Editing a nanobody against a Eubacteriales leucine-rich repeat protein

The starting design is a nanobody that lays its CDR2 along a short strand of the target, a leucine-rich repeat domain-containing protein from Eubacteriales. Nothing here has been made or tested; structures and binding effects alike are predictions.

Target: MEIGQVDTIDQEAFINCKKLKRVSIQTGTVTIWDRAFSGCSALEKVEIGANVKAIKARAFQGCTSLSTLKLPDTVFEIGQSAFANCPELKQVVMPADLQTIGTGSFGKGVLFSTSFRGALSKSGI

Starting binder: QVQLQESGGGLVQAGGSLRLSCAASGSLSNLELEGWYRQAPGKQRELVAAILGNGLLLYANSVKGRFTISRDNAANTVYLQMNSLKPEDTAVYYCNVRLRVGPRTSEDYWGQGTQVTVSS

Predicted structure:
């Protein structure tokens, strides 16, 4: 499925789309909102467009077949639990501009208690 | 109590390779993250590569395709293979282990750092 020139993919827009196997998000989309693809258990590949800046809470939670993820360098926010329960993800390249990663963004029991920028130097190293 | 011992840093020409090692002593119960950070002069410390407790590998964009993180469970050692090194990779590299010690509390353990210098 190709998602055309839209500014946002709204909250829960494709929630529980069990038959959706591939998504191509075209340039123009800036925000993928909360739970937009939550529960897309057949989703194997997502192509995220070069204008996406934010992937909000639980956006891809429970994409249990998702194996390949390329995050565009424009993404500066990855929300809480955004890729929770994605067991087929083996590696992720972090976006160059990444500012924040929400709690459990890549699974329960994984905490990012500090931002990528600035906060690491304050941890009392 | 976890102690980390780093090795493998040094001086290398651009395009060269180095392998960093981080040997851990002690128990790694409730492991959230293990990996490598780096800090260049005048810059903030940044994550380079990590292995999360669930096995997911994370890489900084600046090192994609050039660095590989791996773990030898028998040796309790984490490696950073650094290929195609650039002068921009010049930094002190720190091994880090983060353990969950409470419901909302984690502890970080750091190595002493190893200098990597990439000459043009």
């Amino acid at each position: 499925m190709e998602i055309g020139q839209v500014d946002t993919i709204d909250q829960e827009a494709f929630i529980n789309c069990k038959k959706l196997k591939r998504v191509s998000i075209q340039t123009g989309t800036v925000t993928i909102w909360d739970r937009a693809f939550s529960g897309c258990s057949a989703l194997e590949k997502v192509e995220i467009g070069a204008n996406v800046k934010a992937i909000k809470a639980r956006a891809f939670q429970g994409c249990t077949s998702l194996s390949t993820l390329k995050l565009p360098d424009t993404v500066f926010e990855i929300g809480q639990s955004a890729f929770a329960n994605c067991p087929e993800l083996k590696q992720v390249v972090m976006p160059a501009d990444l500012q924040t990663i929400g709690t459990g963004s890549f699974g329960k029991g994984v905490l990012f208690s500090t931002s990528f920028r600035g906060a690491l130097s304050k941890s009392g190293i | 109590q976890v102690q980390l011992q780093e090795s493998g840093g040094g001086l290398v020409q651009a395009g060269g390779s180095l392998r960093l090692s981080c040997a851990a002593s002690g128990s790694l119960s409730n492991l959230e993250l293990e990996g490598w950070y780096r800090q260049a002069p005048g810059k903030q410390r940044e994550l380079v590569a990590a292995i999360l407790g669930n096995g997911l590998l994370l890489y900084a964009n600046s090192v994609k395709g050039r660095f590989t993180i791996s773990r030898d469970n028998a040796a309790n050692t984490v490696y950073l293979q650094m290929n195609s090194l650039k002068p921009e990779d010049t930094a002190v590299y720190y091994c880090n282990v983060r353990l969950r010690v409470g419901p909302r509390t984690s502890e970080d353990y750091w190595g002493q750092g190893t200098q990597v210098t990439v000459s043009s």

Numbering is sequential along each chain and follows no antibody scheme. Binder L57 and Y59 form backbone hydrogen bonds with target K90, V92 and M94. Binder L56 rests against target L89 through V92 and F106, and binder L58 against target V92. Binder E32, L52 and R98 meet the target loop from V110 to S113. Each trial edits the template, meaning the best binder so far.

Q: Evaluate L58E: better binder, worse binder, or equivalent?

A: A far worse binder, by prediction. Leucine lies against target V92, while the glutamate variant finds no reliable pose. Burying a charge on this nonpolar patch is probably too costly.

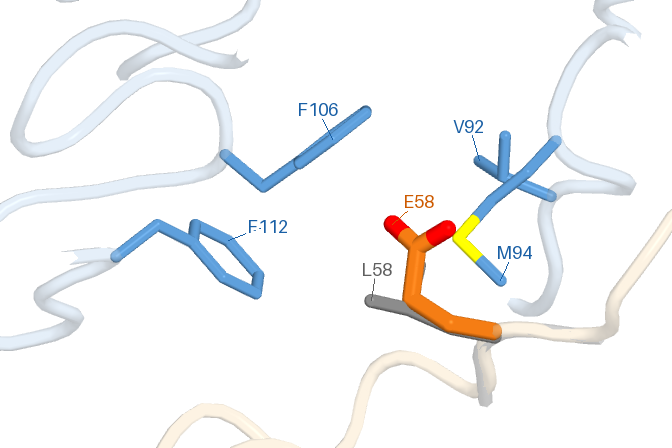
L58E laid onto the template's pose near target V92, M94, F106 and F112, with the old side chain gray, the new orange and target residues blue. Only one of the repeated predictions is pictured each time, with dashes for its possible hydrogen bonds; the text follows the consensus of the predictions, so the two can differ.

Q: Would N54D+G55Y bind better or worse than the template?

A: Far worse, as modelled. Binder position 54 loses its hydrogen bond to the backbone of target F106, and the tyrosine only grazes target C86, P87, L89 and K90. The pose shifts, perhaps to accommodate the ring, and binder L56 leaves target V92.

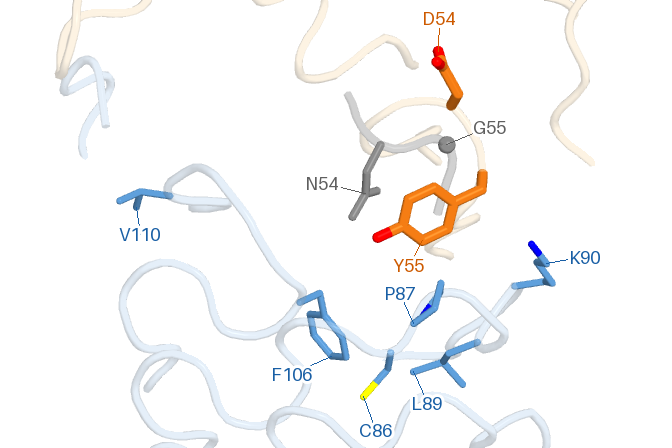
N54D+G55Y near target C86, P87, L89, K90 and F106.

Q: Would L58N bind less well than the template?

A: Yes, it is predicted to bind far less well. No dependable pose remains. Asparagine is neutral and near leucine's size, so polarity even without charge seems unwelcome beside target V92.

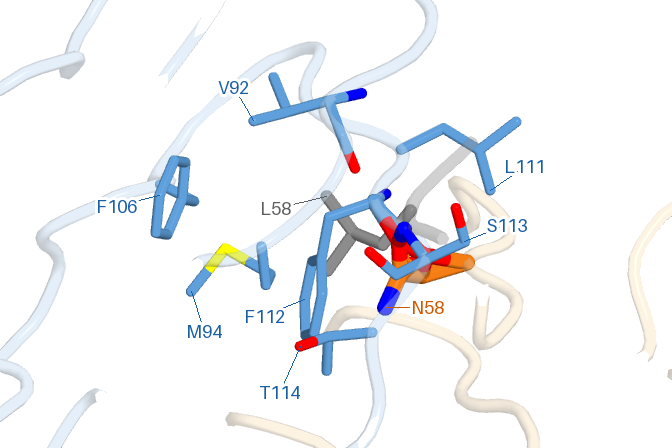
L58N near target V92, M94, F106 and F112.

Q: Is L56K+L57P a gain or a loss for binding, in your view?

A: Seemingly a large loss, with no convincing pose predicted. Lysine brings charge where leucine met target L89, V92 and F106, and proline lacks the amide hydrogen used in strand pairing. Either could be responsible.

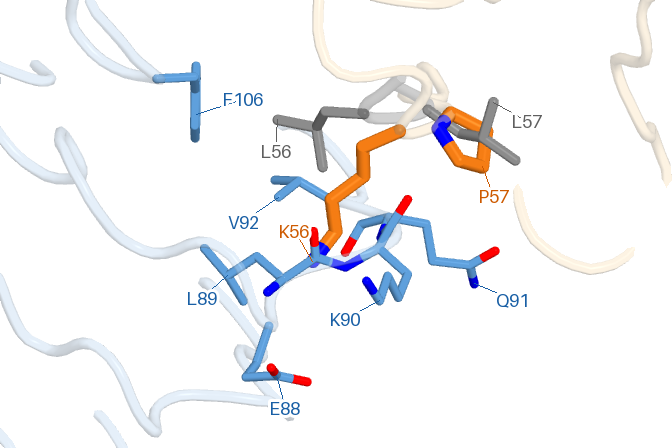
L56K+L57P laid onto the template's pose near target E88 through V92 and F106.

Q: Evaluate E32D+L58A: better, worse, or equivalent?

A: A worse binder, as computed. In a shifted pose, the CDR1 aspartate keeps contact with target L111 and adds a hydrogen bond to its backbone, while alanine meets target M94 instead of V92. Alanine may be tolerably nonpolar but too small, though its effect is not isolated.

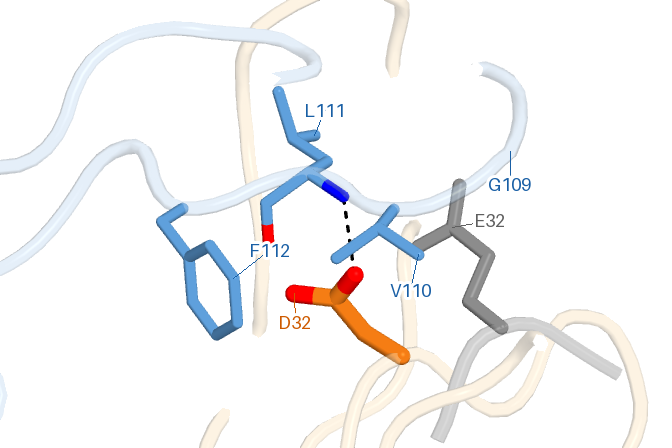
E32D near target G109 through F112.

Q: Would L58R+Y59H bind better or worse than the template?

A: The prediction is far worse. The old residues cover target Q91 and V92 and pair with that strand; the variant cannot be placed reliably. Arginine fits the pattern of polar residues failing at binder position 58, although histidine may contribute.

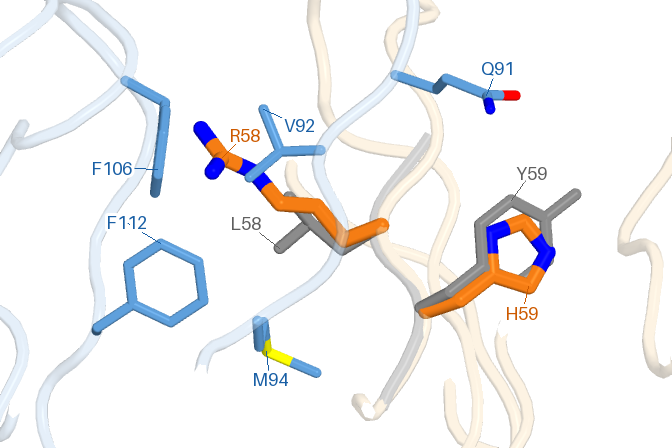
L58R+Y59H laid onto the template's pose near target Q91, V92 and M94.

Q: Would L58S bind less well than the template?

A: Yes, far less well in the model, again without a trustworthy pose. Small, polar serine presumably cannot replace leucine's packing against target V92.

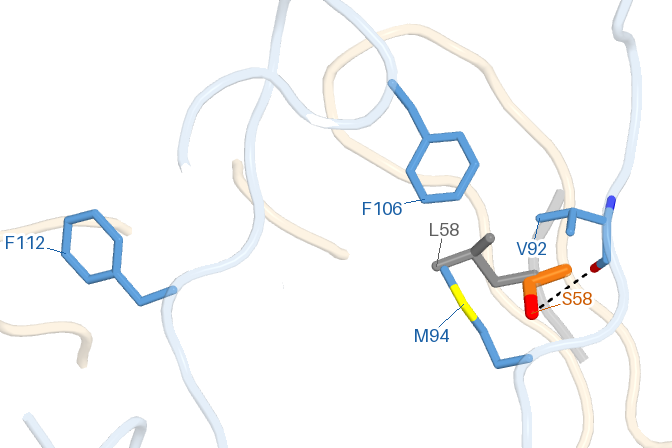
L58S near target V92, M94, F106 and F112.

Q: Would you call L57P+R98N a gain or a loss?

A: A large predicted loss. Proline keeps the backbone bond with target V92 but loses that with K90, as its missing amide hydrogen would suggest. In CDR3, asparagine gives up arginine's hydrogen bond to target S113. Both losses may matter.

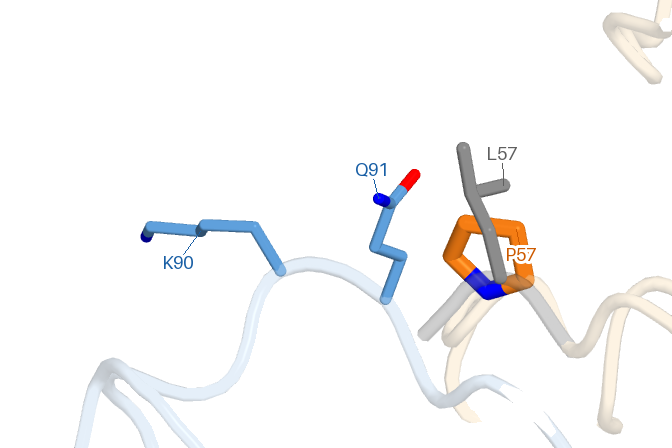
L57P beside target K90 and Q91.

Q: Evaluate G53Y: better, worse, or equivalent?

A: A better binder, by prediction. Glycine makes no lasting contact, whereas tyrosine reaches from CDR2 to target G107 and K108. Covering this loop with a ring apparently outweighs lost contacts between binder E32 and target L111, and binder L47 and target M94. G53Y joins the template.

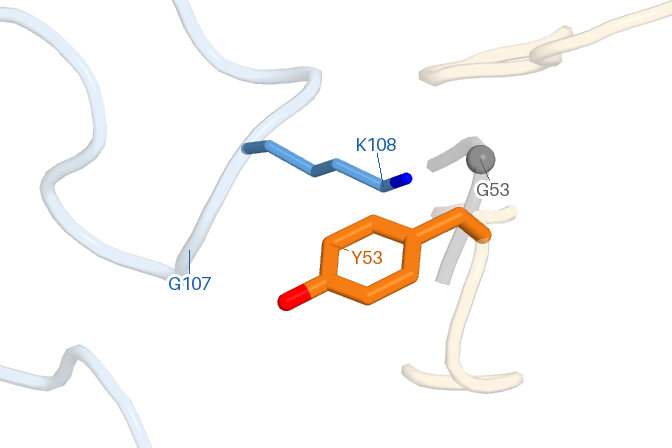
G53Y beside target G107 and K108.

Q: Would L52I+L56S bind better or worse than the template?

A: Far worse, as computed, with no credible pose. Binder L52 covers target F106 and V110, and binder L56 spans target L89 through Q91 and F106. Losing that broad contact to serine is a plausible cause, but isoleucine's branching could also hurt.

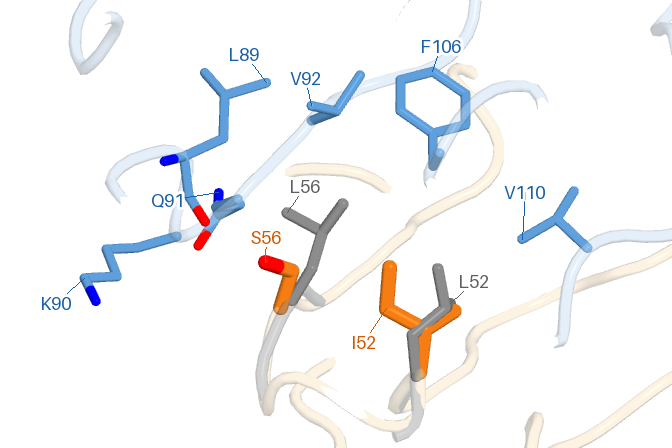
L52I+L56S laid onto the template's pose near target L89 through V92, F106 and V110.

Q: Would L58I+S106E bind less well than the template?

A: No, it is expected to bind better. Isoleucine meets target M94 and F112 in place of V92, and binder L47 and L52 also settle against F112. Binder position 106, in CDR3, only brushes target L111 before and after. Nonpolar repacking is a plausible explanation, but neither edit is tested alone. Both carry forward.

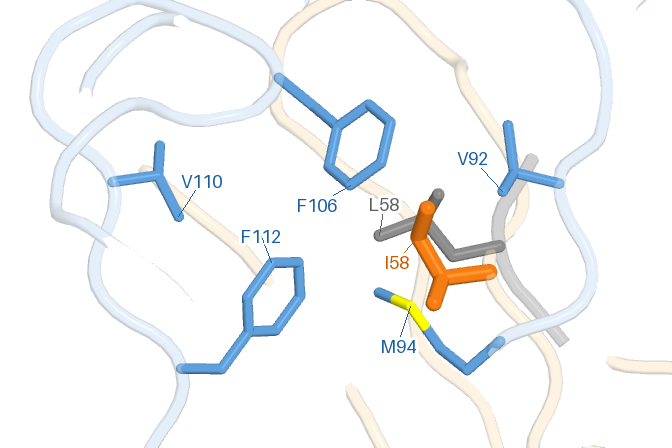
L58I near target V92, M94, F106 and F112.

Q: Is L33F a gain or a loss, in your view?

A: Seemingly a loss, as modelled. Leucine skims target V110 through F112, and phenylalanine only L111. Binder E32 leaves target V110, and binder R98 loses its bond to the target L111 backbone, suggesting that the larger CDR1 side chain disturbs its neighbours.

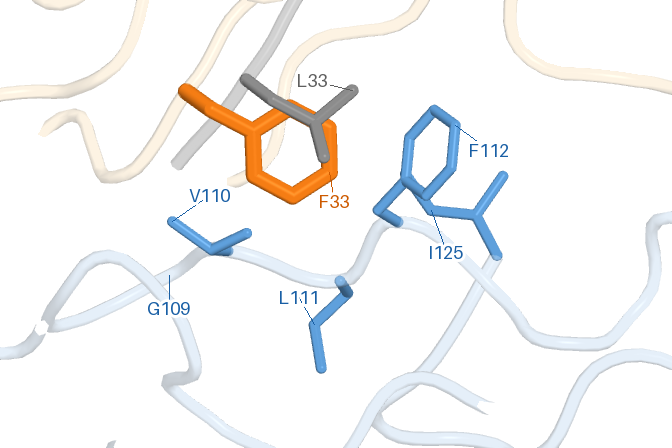
L33F near target V110, L111 and F112.

Q: Evaluate R100E: better, worse, or equivalent?

A: About equivalent, by prediction. This CDR3 position trades a glancing contact with target G109 for a salt bridge with target K108. Binder E32 and Y53 lose target V110, possibly cancelling the benefit. The template keeps R100.

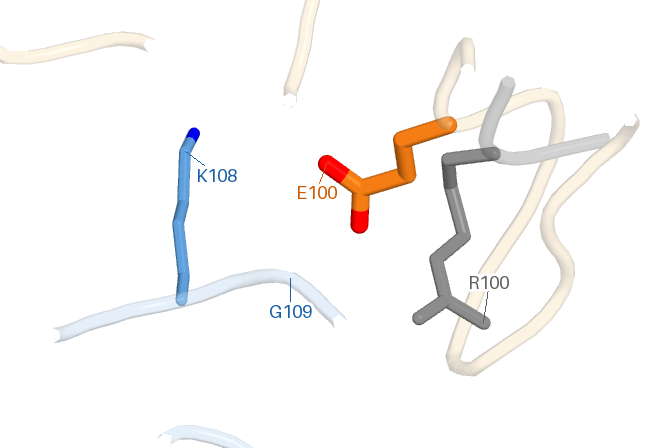
R100E beside target K108 and G109.

Q: Would L33F+R98K bind better or worse than the template?

A: Better, as computed. Arginine's bond to the target L111 backbone goes, and both new side chains press against target F112. In the framework, binder Q44 reaches target F116, while binder R45 and L47 gain backbone bonds with target F116 and T114, respectively. Since L33F alone does worse, lysine may make room for the ring, though R98K alone is untested. Both edits join the template.

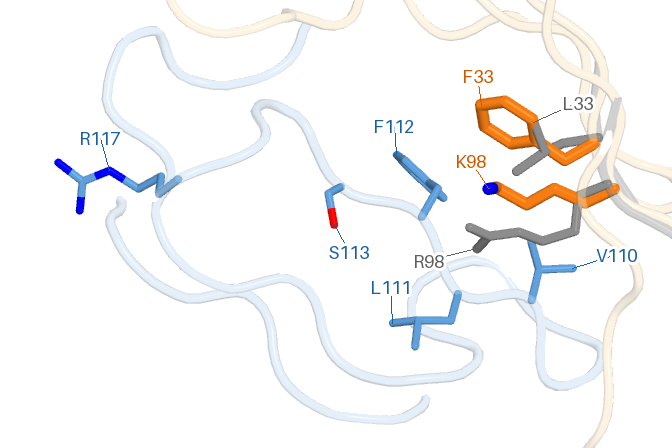
L33F+R98K near target V110 through S113 and R117.

Q: Would Y53W+L56I bind less well than the template?

A: Yes, less well in the model. Tryptophan keeps tyrosine's partners, target G107, K108 and V110. Isoleucine retains target L89 and F106 but loses K90, Q91 and V92, although binder I58 picks up V92. This hints that leucine's shape fits better, without clearing tryptophan.

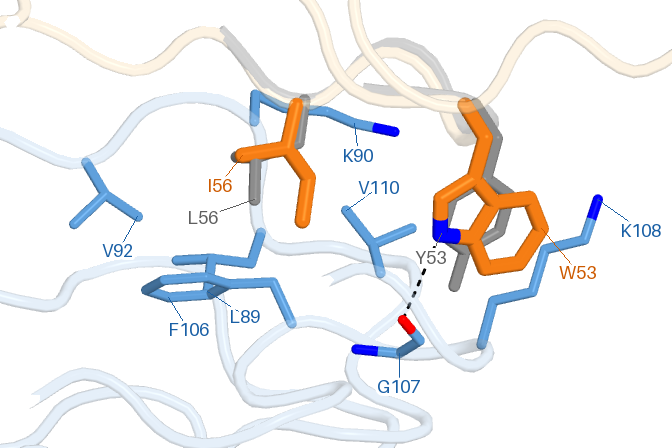
Y53W+L56I near target L89, V92, F106, K108 and V110.

Q: Would you call Y53G+I58L a gain or a loss?

A: A predicted loss. Glycine abandons target G107, K108 and V110, while leucine keeps target M94 and swaps F106 for F112. The missing ring probably matters, given the earlier result for G53Y alone.

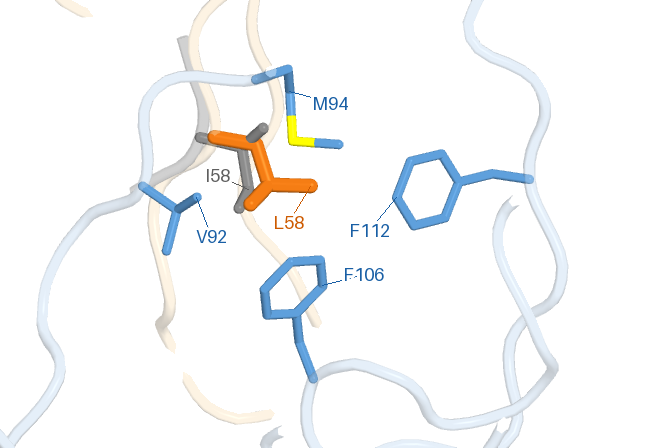
I58L near target V92, M94, F106 and F112.

Q: Evaluate F33L+G55S: better, worse, or equivalent?

A: A worse binder, as modelled. Leucine still meets target F112 and adds V110, and serine, like glycine, merely grazes target K90. However, binder Q44, L52 and K98 lose target F116, F106 and F112, respectively. Phenylalanine may support the surrounding packing, though serine could share the blame.

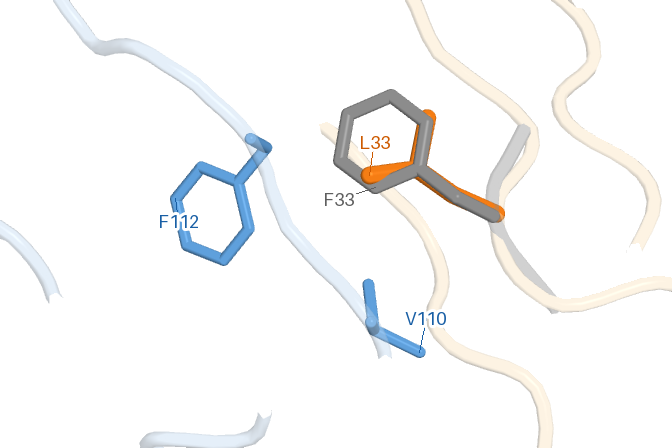
F33L beside target V110 and F112.

The best design carries L33F+G53Y+L58I+R98K+S106E. It is predicted to bind far better than the start, with a confidently modelled interface.

Final binder: QVQLQESGGGLVQAGGSLRLSCAASGSLSNLEFEGWYRQAPGKQRELVAAILYNGLLIYANSVKGRFTISRDNAANTVYLQMNSLKPEDTAVYYCNVKLRVGPRTEEDYWGQGTQVTVSS

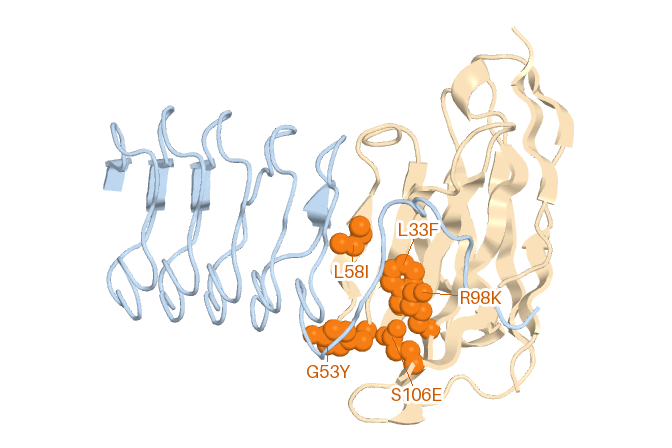
The final complex, with the target pale blue, the binder pale orange and side chains that differ from the start as orange spheres.

Against this target, the predictions favor backbone pairing from binder L57 and Y59 to target K90, V92 and M94, flanked by nonpolar side chains: leucine at binder positions 52 and 56 and isoleucine at 58. They favor tyrosine at binder 53 over target G107, K108 and V110, and binder F33 together with K98 against target F112. The binder's framework extends the interface, with Y37, Q44, R45, L47 and W110 gathering around target F112 through R117.

They disfavor polar or charged residues at binder 58, and F33 while R98 remains. Variants with proline at binder 57, or replacements for binder G55 or L56, also fare worse, though always alongside another edit. A salt bridge to target K108 brings no clear predicted gain.